# Fitting a nanobody to the charged face of a Tudor domain

How does a binder grip a surface crowded with charges of both signs? The strands and loops of this site display arginines, lysines and glutamates, with little hydrophobic surface among them. Water already suits such groups, so a binder that covers them must repay the lost hydration with hydrogen bonds, salt bridges or packing against their carbon stems.

The target is the hypervirulence associated protein TUDOR domain-containing protein of Saccharomonospora xinjiangensis: MTEFKKGDRVRWDAGNQSSVGTVEEKITSETRAAGRTVRASEEHPQYLVRSEKTGRTAVHHPDKLHKAD

The starting binder is a nanobody of 122 residues: DVQLVESGGGSVQAGGSLRLSCAASGRTSSIFSMAWFRQAPGKEREFVVAITRSSGIASYADSVKGRFTISVDNAKDTVYLQMNSLKPEDTAVYYCAAELRGLSSDGGFDYWGLGTQVTVSS

Structure prediction before any mutation:
């Protein structure tokens, strides 16, 4: 069971590149984030992350995120 | 509408310090995060740091970690960038930016200041 907290440094793939950033929010219900409607639930949460390269936010499922050092 | 005004730029020798300020005005209660970007001549604008107002969580570009610190004064709707151990490659126009939640489709920043020049000489 993969779980992340606010402030965790994480890595994910975006297209042909790997991104590193910070977890800003755990999303557990339908909400607006990163310019779209995110359909998350308590059973299937998603995470708002901010890229340290671009400063842009994105929302990802936990299986797309990995802890970074 | 949100307006952002940067200040605190200037010239300093390598190894020196500067502190930038960005004062926000207008509909500031809608701001989710504030950020600093910079652009050197002939280069693309690059991300420096962002801070989320509600959590106080800051995200730094790797090139400035350990040298730059962002802080916020919510009573004044102002963010500060303390820049220490400055290097010539930090020379750029520094822009303040603000993000409103859910507005930008690319997760980017919605409002921008006009910038303040930072020059670091060797």
């Amino acid at each position: 069971m993969t779980e992340f907290k606010k402030g965790d440094r994480v890595r994910w793939d975006a297209g042909n590149q790997s991104s590193v950033g910070t977890v800003e929010e755990k999303i557990t219900s339908e909400t607006r984030a990163a310019g779209r409607t995110v359909r998350a639930s308590e059973e299937h949460p998603q995470y708002l992350v901010r890229s340290e390269k671009t400063g842009r936010t994105a929302v990802h499922h936990p299986d797309k995120l990995h802890k970074a050092d | 509408d949100v307006q952002l005004v940067e200040s605190g730029g200037g010239s300093v020798q390598a190894g020196g310090s500067l502190r930038l300020s960005c004062a926000a005005s207008g509909r500031t209660s809608s701001i989710f995060s504030m950020a600093w970007f910079r652009q050197a001549p002939g280069k693309e604008r690059e991300f420096v740091v962002a801070i989320t107002r509600s959590s106080g969580i800051a995200s730094y570009a790797d090139s400035v970690k350990g040298r730059f610190t962002i802080s916020v004064d919510n009573a004044k709707d102002t963010v500060y960038l303390q820049m220490n151990s400055l290097k010539p490659e930090d020379t750029a126009v520094y822009y303040c930016a603000a993000e409103l939640r859910g507005l930008s489709s690319d997760g980017g920043f919605d409002y921008w200041g006009l910038g303040t020049q930072v020059t670091v000489s060797s």

Numbering runs sequentially along each chain and follows no antibody scheme. Every structure here, and every gain, loss or tie, is a computational estimate rather than a measurement. Each round mutates the best design so far, called the incumbent.

## 1. E99Y and G108R

What happens when the binder's CDR3 takes two bulky residues, through E99Y and G108R? Predicted affinity decreases, and the starting design stays. Glu99 originally forms a salt bridge with the target's Arg50, while Gly108 only grazes the target's Arg56. The mutant cannot be placed reliably on the target, so its contacts offer no explanation, and neither mutation can be blamed alone.

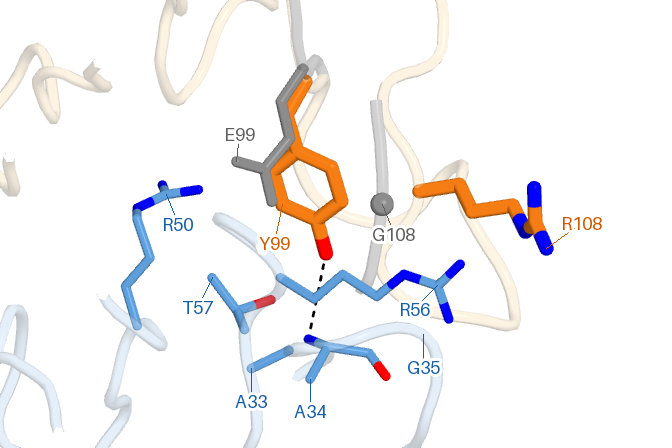
E99Y and G108R near target Arg50, Arg56 and Thr57, with old side chains gray, new ones orange and target residues blue. Here and below, any dashes link polar atoms that lie close in one sampled model; the text goes by what most predictions agree on, which may be fewer bonds.

## 2. E99Q

What if position 99 keeps its shape and drops its charge, with E99Q? The design scores far above the start and becomes the incumbent. The salt bridge gives way to hydrogen bonds from Gln99 to both Arg50 and Thr57 of the target. Nearby, the binder's Arg101 gains packing against target Ala33 and a backbone hydrogen bond with Ala34. An amide can both donate and accept hydrogen bonds and costs less to bury than a carboxylate, which may explain its advantage even beside an arginine.

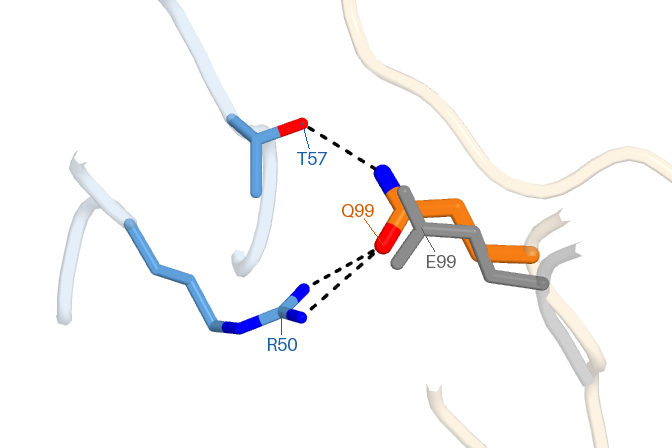
E99Q with target Arg50 and Thr57.

## 3. F32V

How does CDR1 respond when F32V trades a ring for a small branched side chain? The modelled interface deteriorates sharply. Phe32 rests against the target's Leu48, a rare hydrophobic foothold here, whereas Val32 finds no lasting contact, presumably for lack of reach. The binder's Arg101 also loses its links to target Glu25, Ala33 and Ala34, suggesting that the ring helps to seat CDR3.

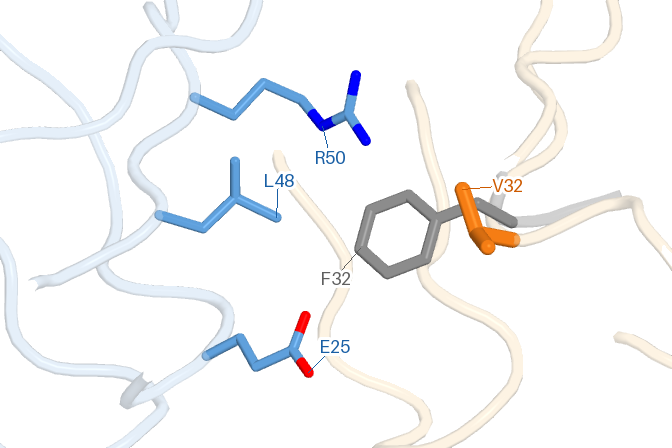
F32V with target Glu25, Leu48 and Arg50.

## 4. G108Y

What does an aromatic ring do in CDR3, introduced by G108Y? This variant is predicted to bind more weakly than the incumbent. Tyr108 lies against the target's Arg56 and hydrogen bonds to it, where glycine hardly made contact. But the binder's Asp106 loses its salbridge to that arginine, and Gly107 loses its backbone bond with target Thr57. The new contacts seem to be worth less than those they displace.

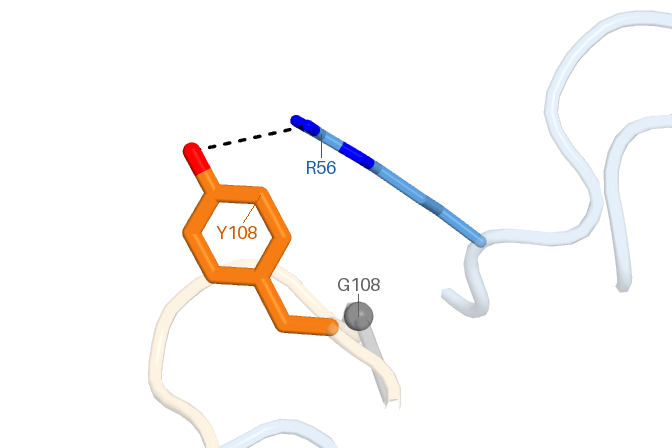
G108Y beside target Arg56.

## 5. G108D

And what of an acid in the same place, G108D? Predicted affinity is essentially unchanged, so Gly108 stays. Asp108 makes a salt bridge with the target's Arg56, while the binder's Asp106 gives up both its own bridge and a backbone hydrogen bond to that residue. The arginine appears simply to change partners.

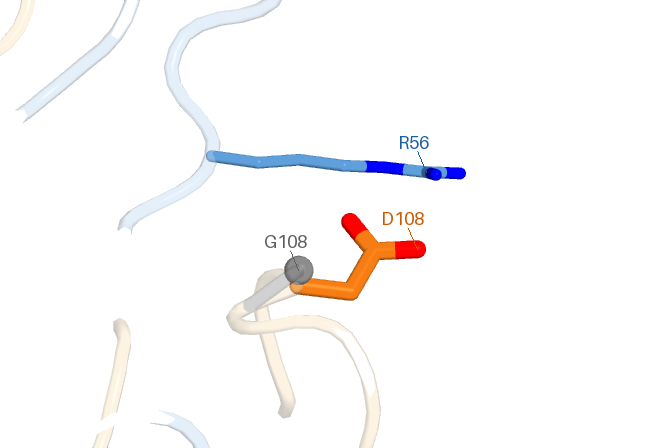
G108D beside target Arg56.

## 6. R101F

What follows when R101F replaces a CDR3 charge with a hydrophobic ring? The design scores below the incumbent. Arg101 pairs with the target's Glu25, packs against Ala33 and bonds backbone to backbone with Ala34. Phe101 merely brushes target Arg32. A long, flexible cation apparently suits this spot because it supplies both charge and packing surface.

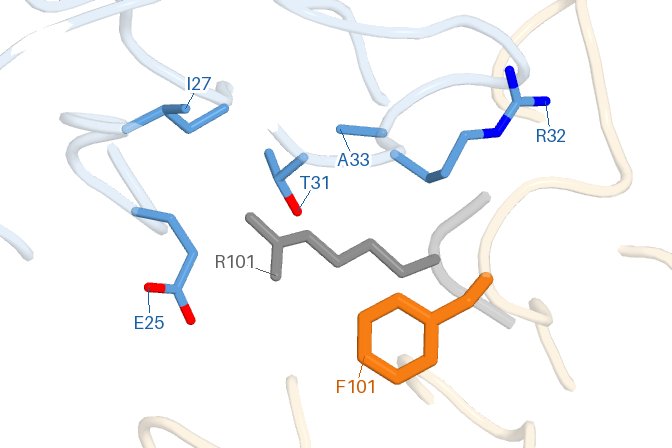
R101F with target Glu25, Arg32 and Ala33.

## 7. S59T

What difference does one methyl group make, added to CDR2 by S59T? The modelled interface improves, and Thr59 joins Gln99 in the new incumbent. In the previous incumbent, Ser59 only skims the target's Thr22, Glu24 and Arg50. Thr59 hydrogen bonds to Thr22 and packs against Arg50 and Glu52, so branching may steady the hydroxyl while adding contact. Elsewhere, the binder's Ile57 gains contact with target Gly7, although Arg101 loses its backbone bond to target Ala34.

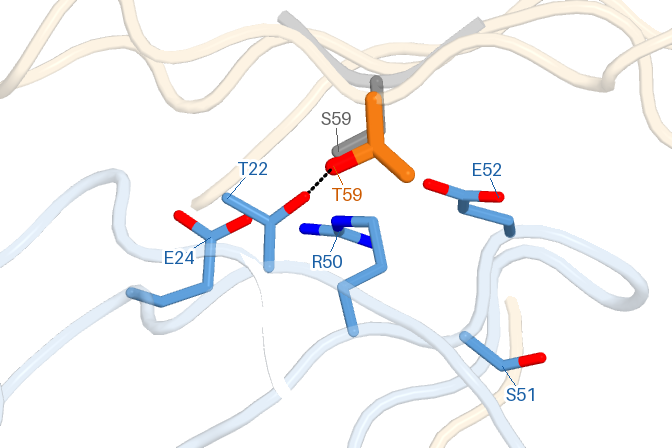
S59T with target Thr22, Arg50 and Glu52.

## 8. S55T and I57N

How does CDR2 fare with S55T and I57N together? Predicted affinity decreases. Thr55 packs against the target's Lys6, where Ser55 only brushed Glu24. Asn57 exchanges isoleucine's packing on target Lys6 and Gly7 for hydrogen bonds to Glu24 and the Val23 backbone. Those bonds may not repay the water they displace, though the two mutations cannot be judged separately.

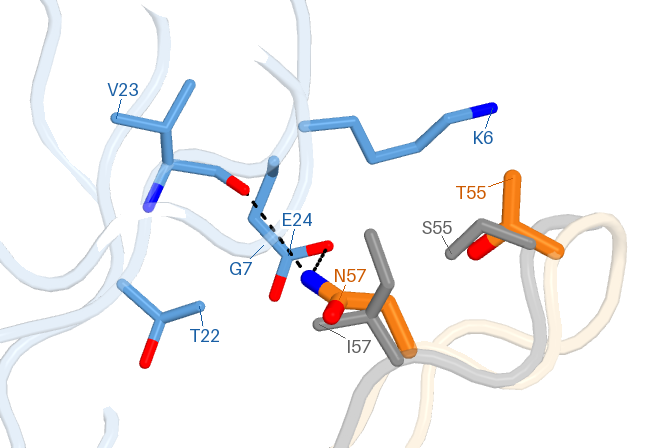
S55T and I57N with target Lys6, Gly7, Val23 and Glu24.

## 9. T59Y

What if T59Y carries the hydroxyl on a much larger frame? The variant is predicted to bind far more weakly. Tyr59 packs against the target's Thr22, Glu24 and Arg50, and its hydrogen bond moves from Thr22 to Glu24. Target Glu52 loses packing from both this position and the binder's framework Phe47, while Ile57 leaves target Gly7. The ring probably needs more room than its neighbours can spare.

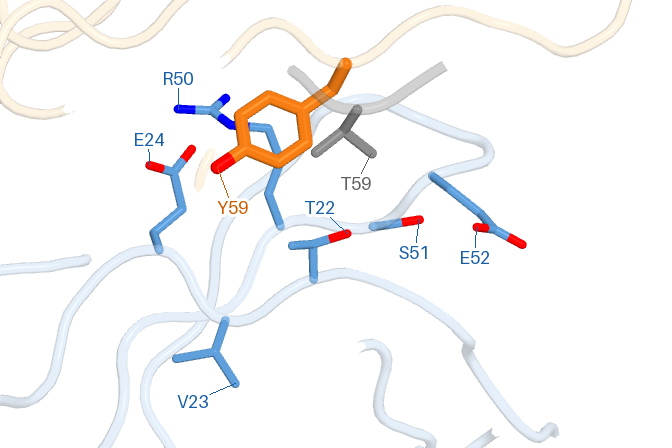
T59Y with target Thr22, Glu24, Arg50 and Glu52.

## 10. I57S

What does a small polar residue do in CDR2, with I57S alone? It scores below the incumbent. Ile57 leans on the target's Lys6 and Gly7, whereas Ser57 makes only glancing contact with Gly7 and the strand from Thr22 to Glu24. This single mutation suggests that nonpolar packing matters at position 57.

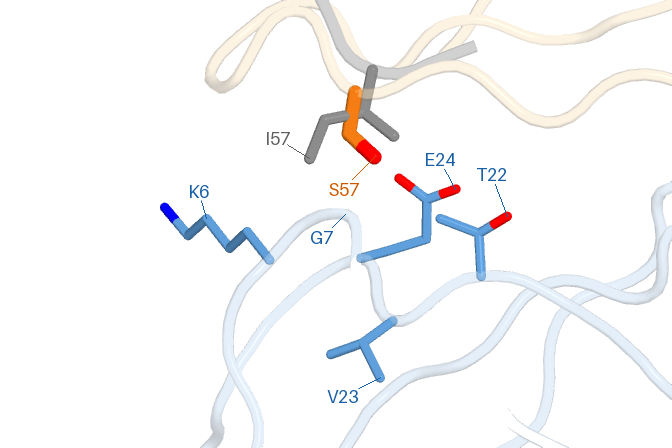
I57S with target Lys6, Gly7, Thr22 and Glu24.

## 11. G107E

How does CDR3 take an acidic side chain from G107E? The modelled interface deteriorates. Glu107 keeps the backbone pairing with target Thr57 but lacks glycine's additional hydrogen bond to it. The binder's Ser104 and Phe109 lose their respective contacts with target Gly35 and Gly55, and new CDR2 contacts with target Glu24 do not compensate. Glycine may permit a loop shape that glutamate strains.

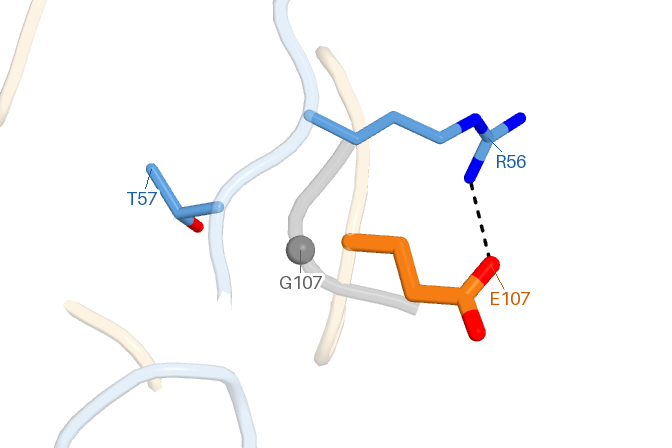
G107E with target Arg56 and Thr57.

## 12. I57E

What happens when I57E puts a negative charge in CDR2? The design is predicted to bind more weakly. Glu57 still packs against the target's Lys6, but forms no salt bridge with it and no longer covers Gly7. The binder's Thr59 gains a hydrogen bond to target Glu24, while Phe109 leaves target Gly55. Opposite charges can be neighbours without pairing usefully.

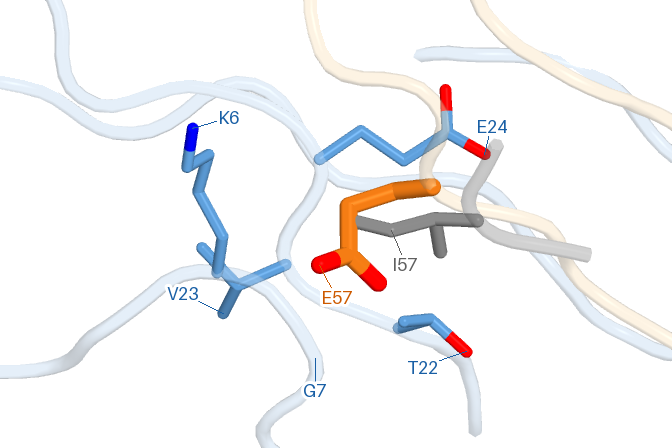
I57E with target Lys6, Gly7 and Glu24.

## 13. G102R and D106P

What comes of reshaping CDR3 with G102R and D106P? The design scores about level with the incumbent, and neither mutation is kept. Gly102's backbone bond to target Arg32 gives way to an Arg102 that bridges to Glu25 and packs against Leu48. Meanwhile, the binder's Arg101 loses its bonds to Glu25 and Arg32. Pro106 replaces the salt bridge to target Arg56 with packing, and Leu103 settles against target Arg32 and Ala33. Gains and losses seem to cancel.

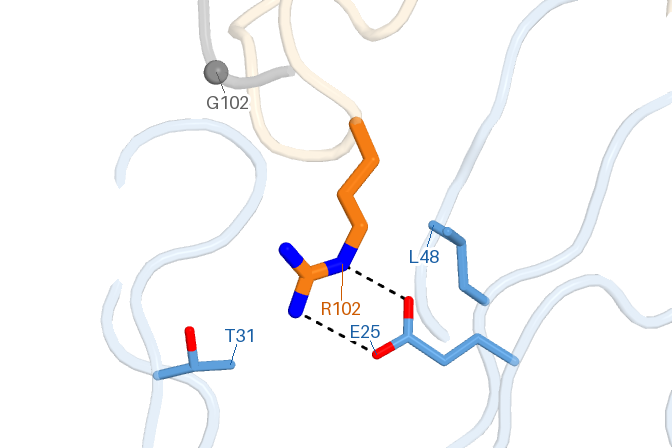
G102R with target Glu25, Thr31 and Leu48, the old binder laid onto the new pose.

## 14. T59I and D106E

What if T59I removes a hydroxyl while D106E lengthens an acid? Predicted affinity holds about steady, and the incumbent stays. Ile59 packs against the target's Thr22, Arg50 and Glu52 without threonine's hydrogen bond. Glu106 keeps the salt bridge to target Arg56 and adds a backbone hydrogen bond. On the binder, Arg101 gains bonds while Ile57 and Phe109 lose some packing. Each mutation may be harmless, or one may offset the other.

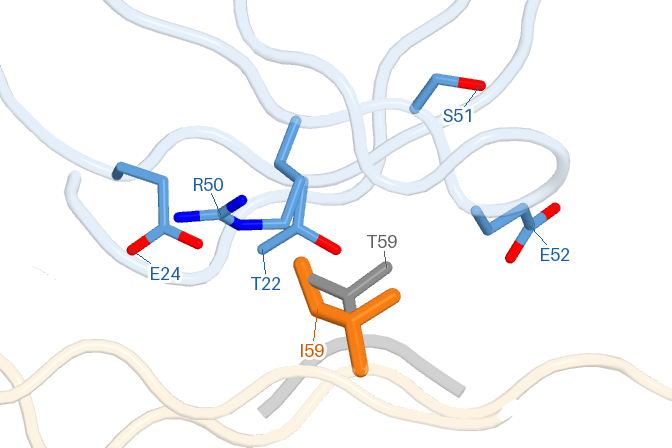
T59I with target Thr22, Arg50 and Glu52.

## 15. S105A

What is the effect of removing a CDR3 hydroxyl through S105A? The modelled interface is much the same, and Ser105 remains. Serine and alanine both only graze the target's Ala34 and Gly35, so the hydroxyl appears to contribute little.

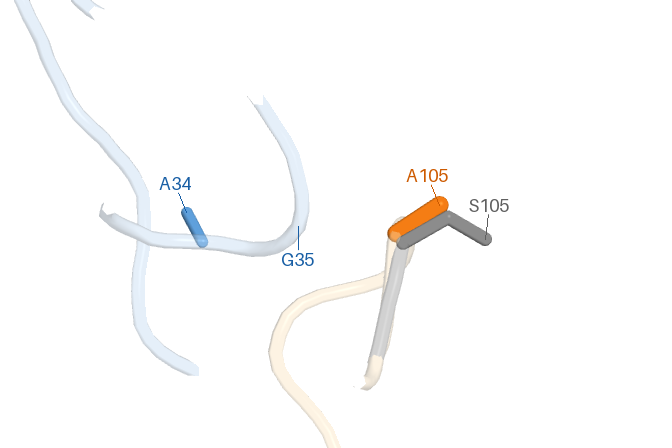
S105A with target Ala34 and Gly35.

## 16. T52V and I57V

How do two valines sit in CDR2, through T52V and I57V? The design is predicted to bind more tightly and becomes the incumbent. Thr52's hydrogen bond to target Glu24 turns into packing by Val52, while Val57 keeps target Lys6 and shifts from Gly7 to Glu24. The binder's Arg101 gains a hydrogen bond to target Thr31, and Phe109 leaves target Gly55. Covering the carbon stem of Glu24 may be worth more than bonding to its tip, but the credit belongs to the pair.

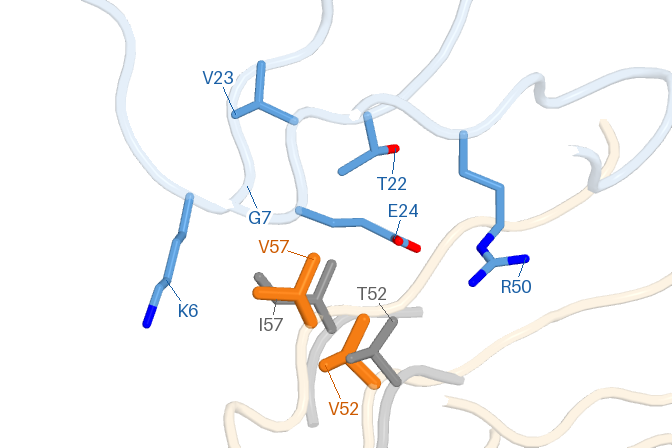
T52V and I57V with target Lys6, Gly7 and Glu24.

## What does this target want from a binder?

The best design carries T52V, I57V, S59T and E99Q. It scores far above the start, and its interface is modelled with confidence.

Its sequence is: DVQLVESGGGSVQAGGSLRLSCAASGRTSSIFSMAWFRQAPGKEREFVVAIVRSSGVATYADSVKGRFTISVDNAKDTVYLQMNSLKPEDTAVYYCAAQLRGLSSDGGFDYWGLGTQVTVSS

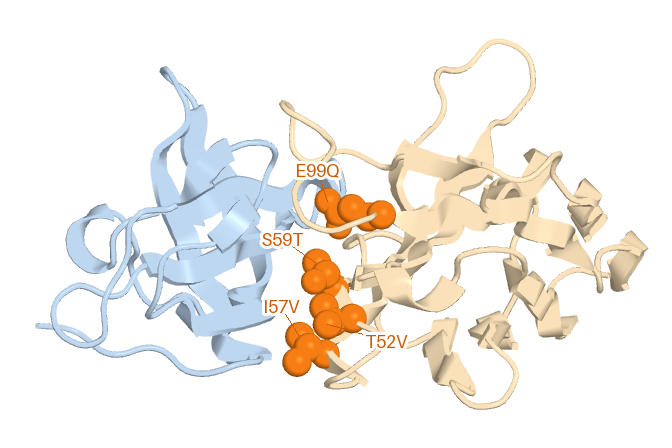
The final complex, with the target pale blue, the binder pale orange and the side chains that differ from the start as orange spheres.

Around the target's Arg50, the predictions favor neutral side chains of modest size: glutamine at binder position 99, which also reaches target Thr57, and a compact branched residue such as threonine at 59. They favor phenylalanine at 32 over target Leu48, and aliphatic residues at 52 and 57 against target Glu24 and Lys6. Framework Phe47 covers the target from Glu52 to Gly55, though no round tests it.

In CDR3, the predictions favor keeping an arginine within reach of target Glu25, as Arg101 is, and glycine at 107 against target Thr57. Position 105 accepts alanine, and 106 appears tolerant, though it changes only in paired mutations.

They disfavor tyrosine at 59 or 108, a shortened side chain at 32, phenylalanine at 101, and polar or acidic residues at 57. On this surface, a new hydrogen bond or salt bridge has to be weighed against the contacts it displaces.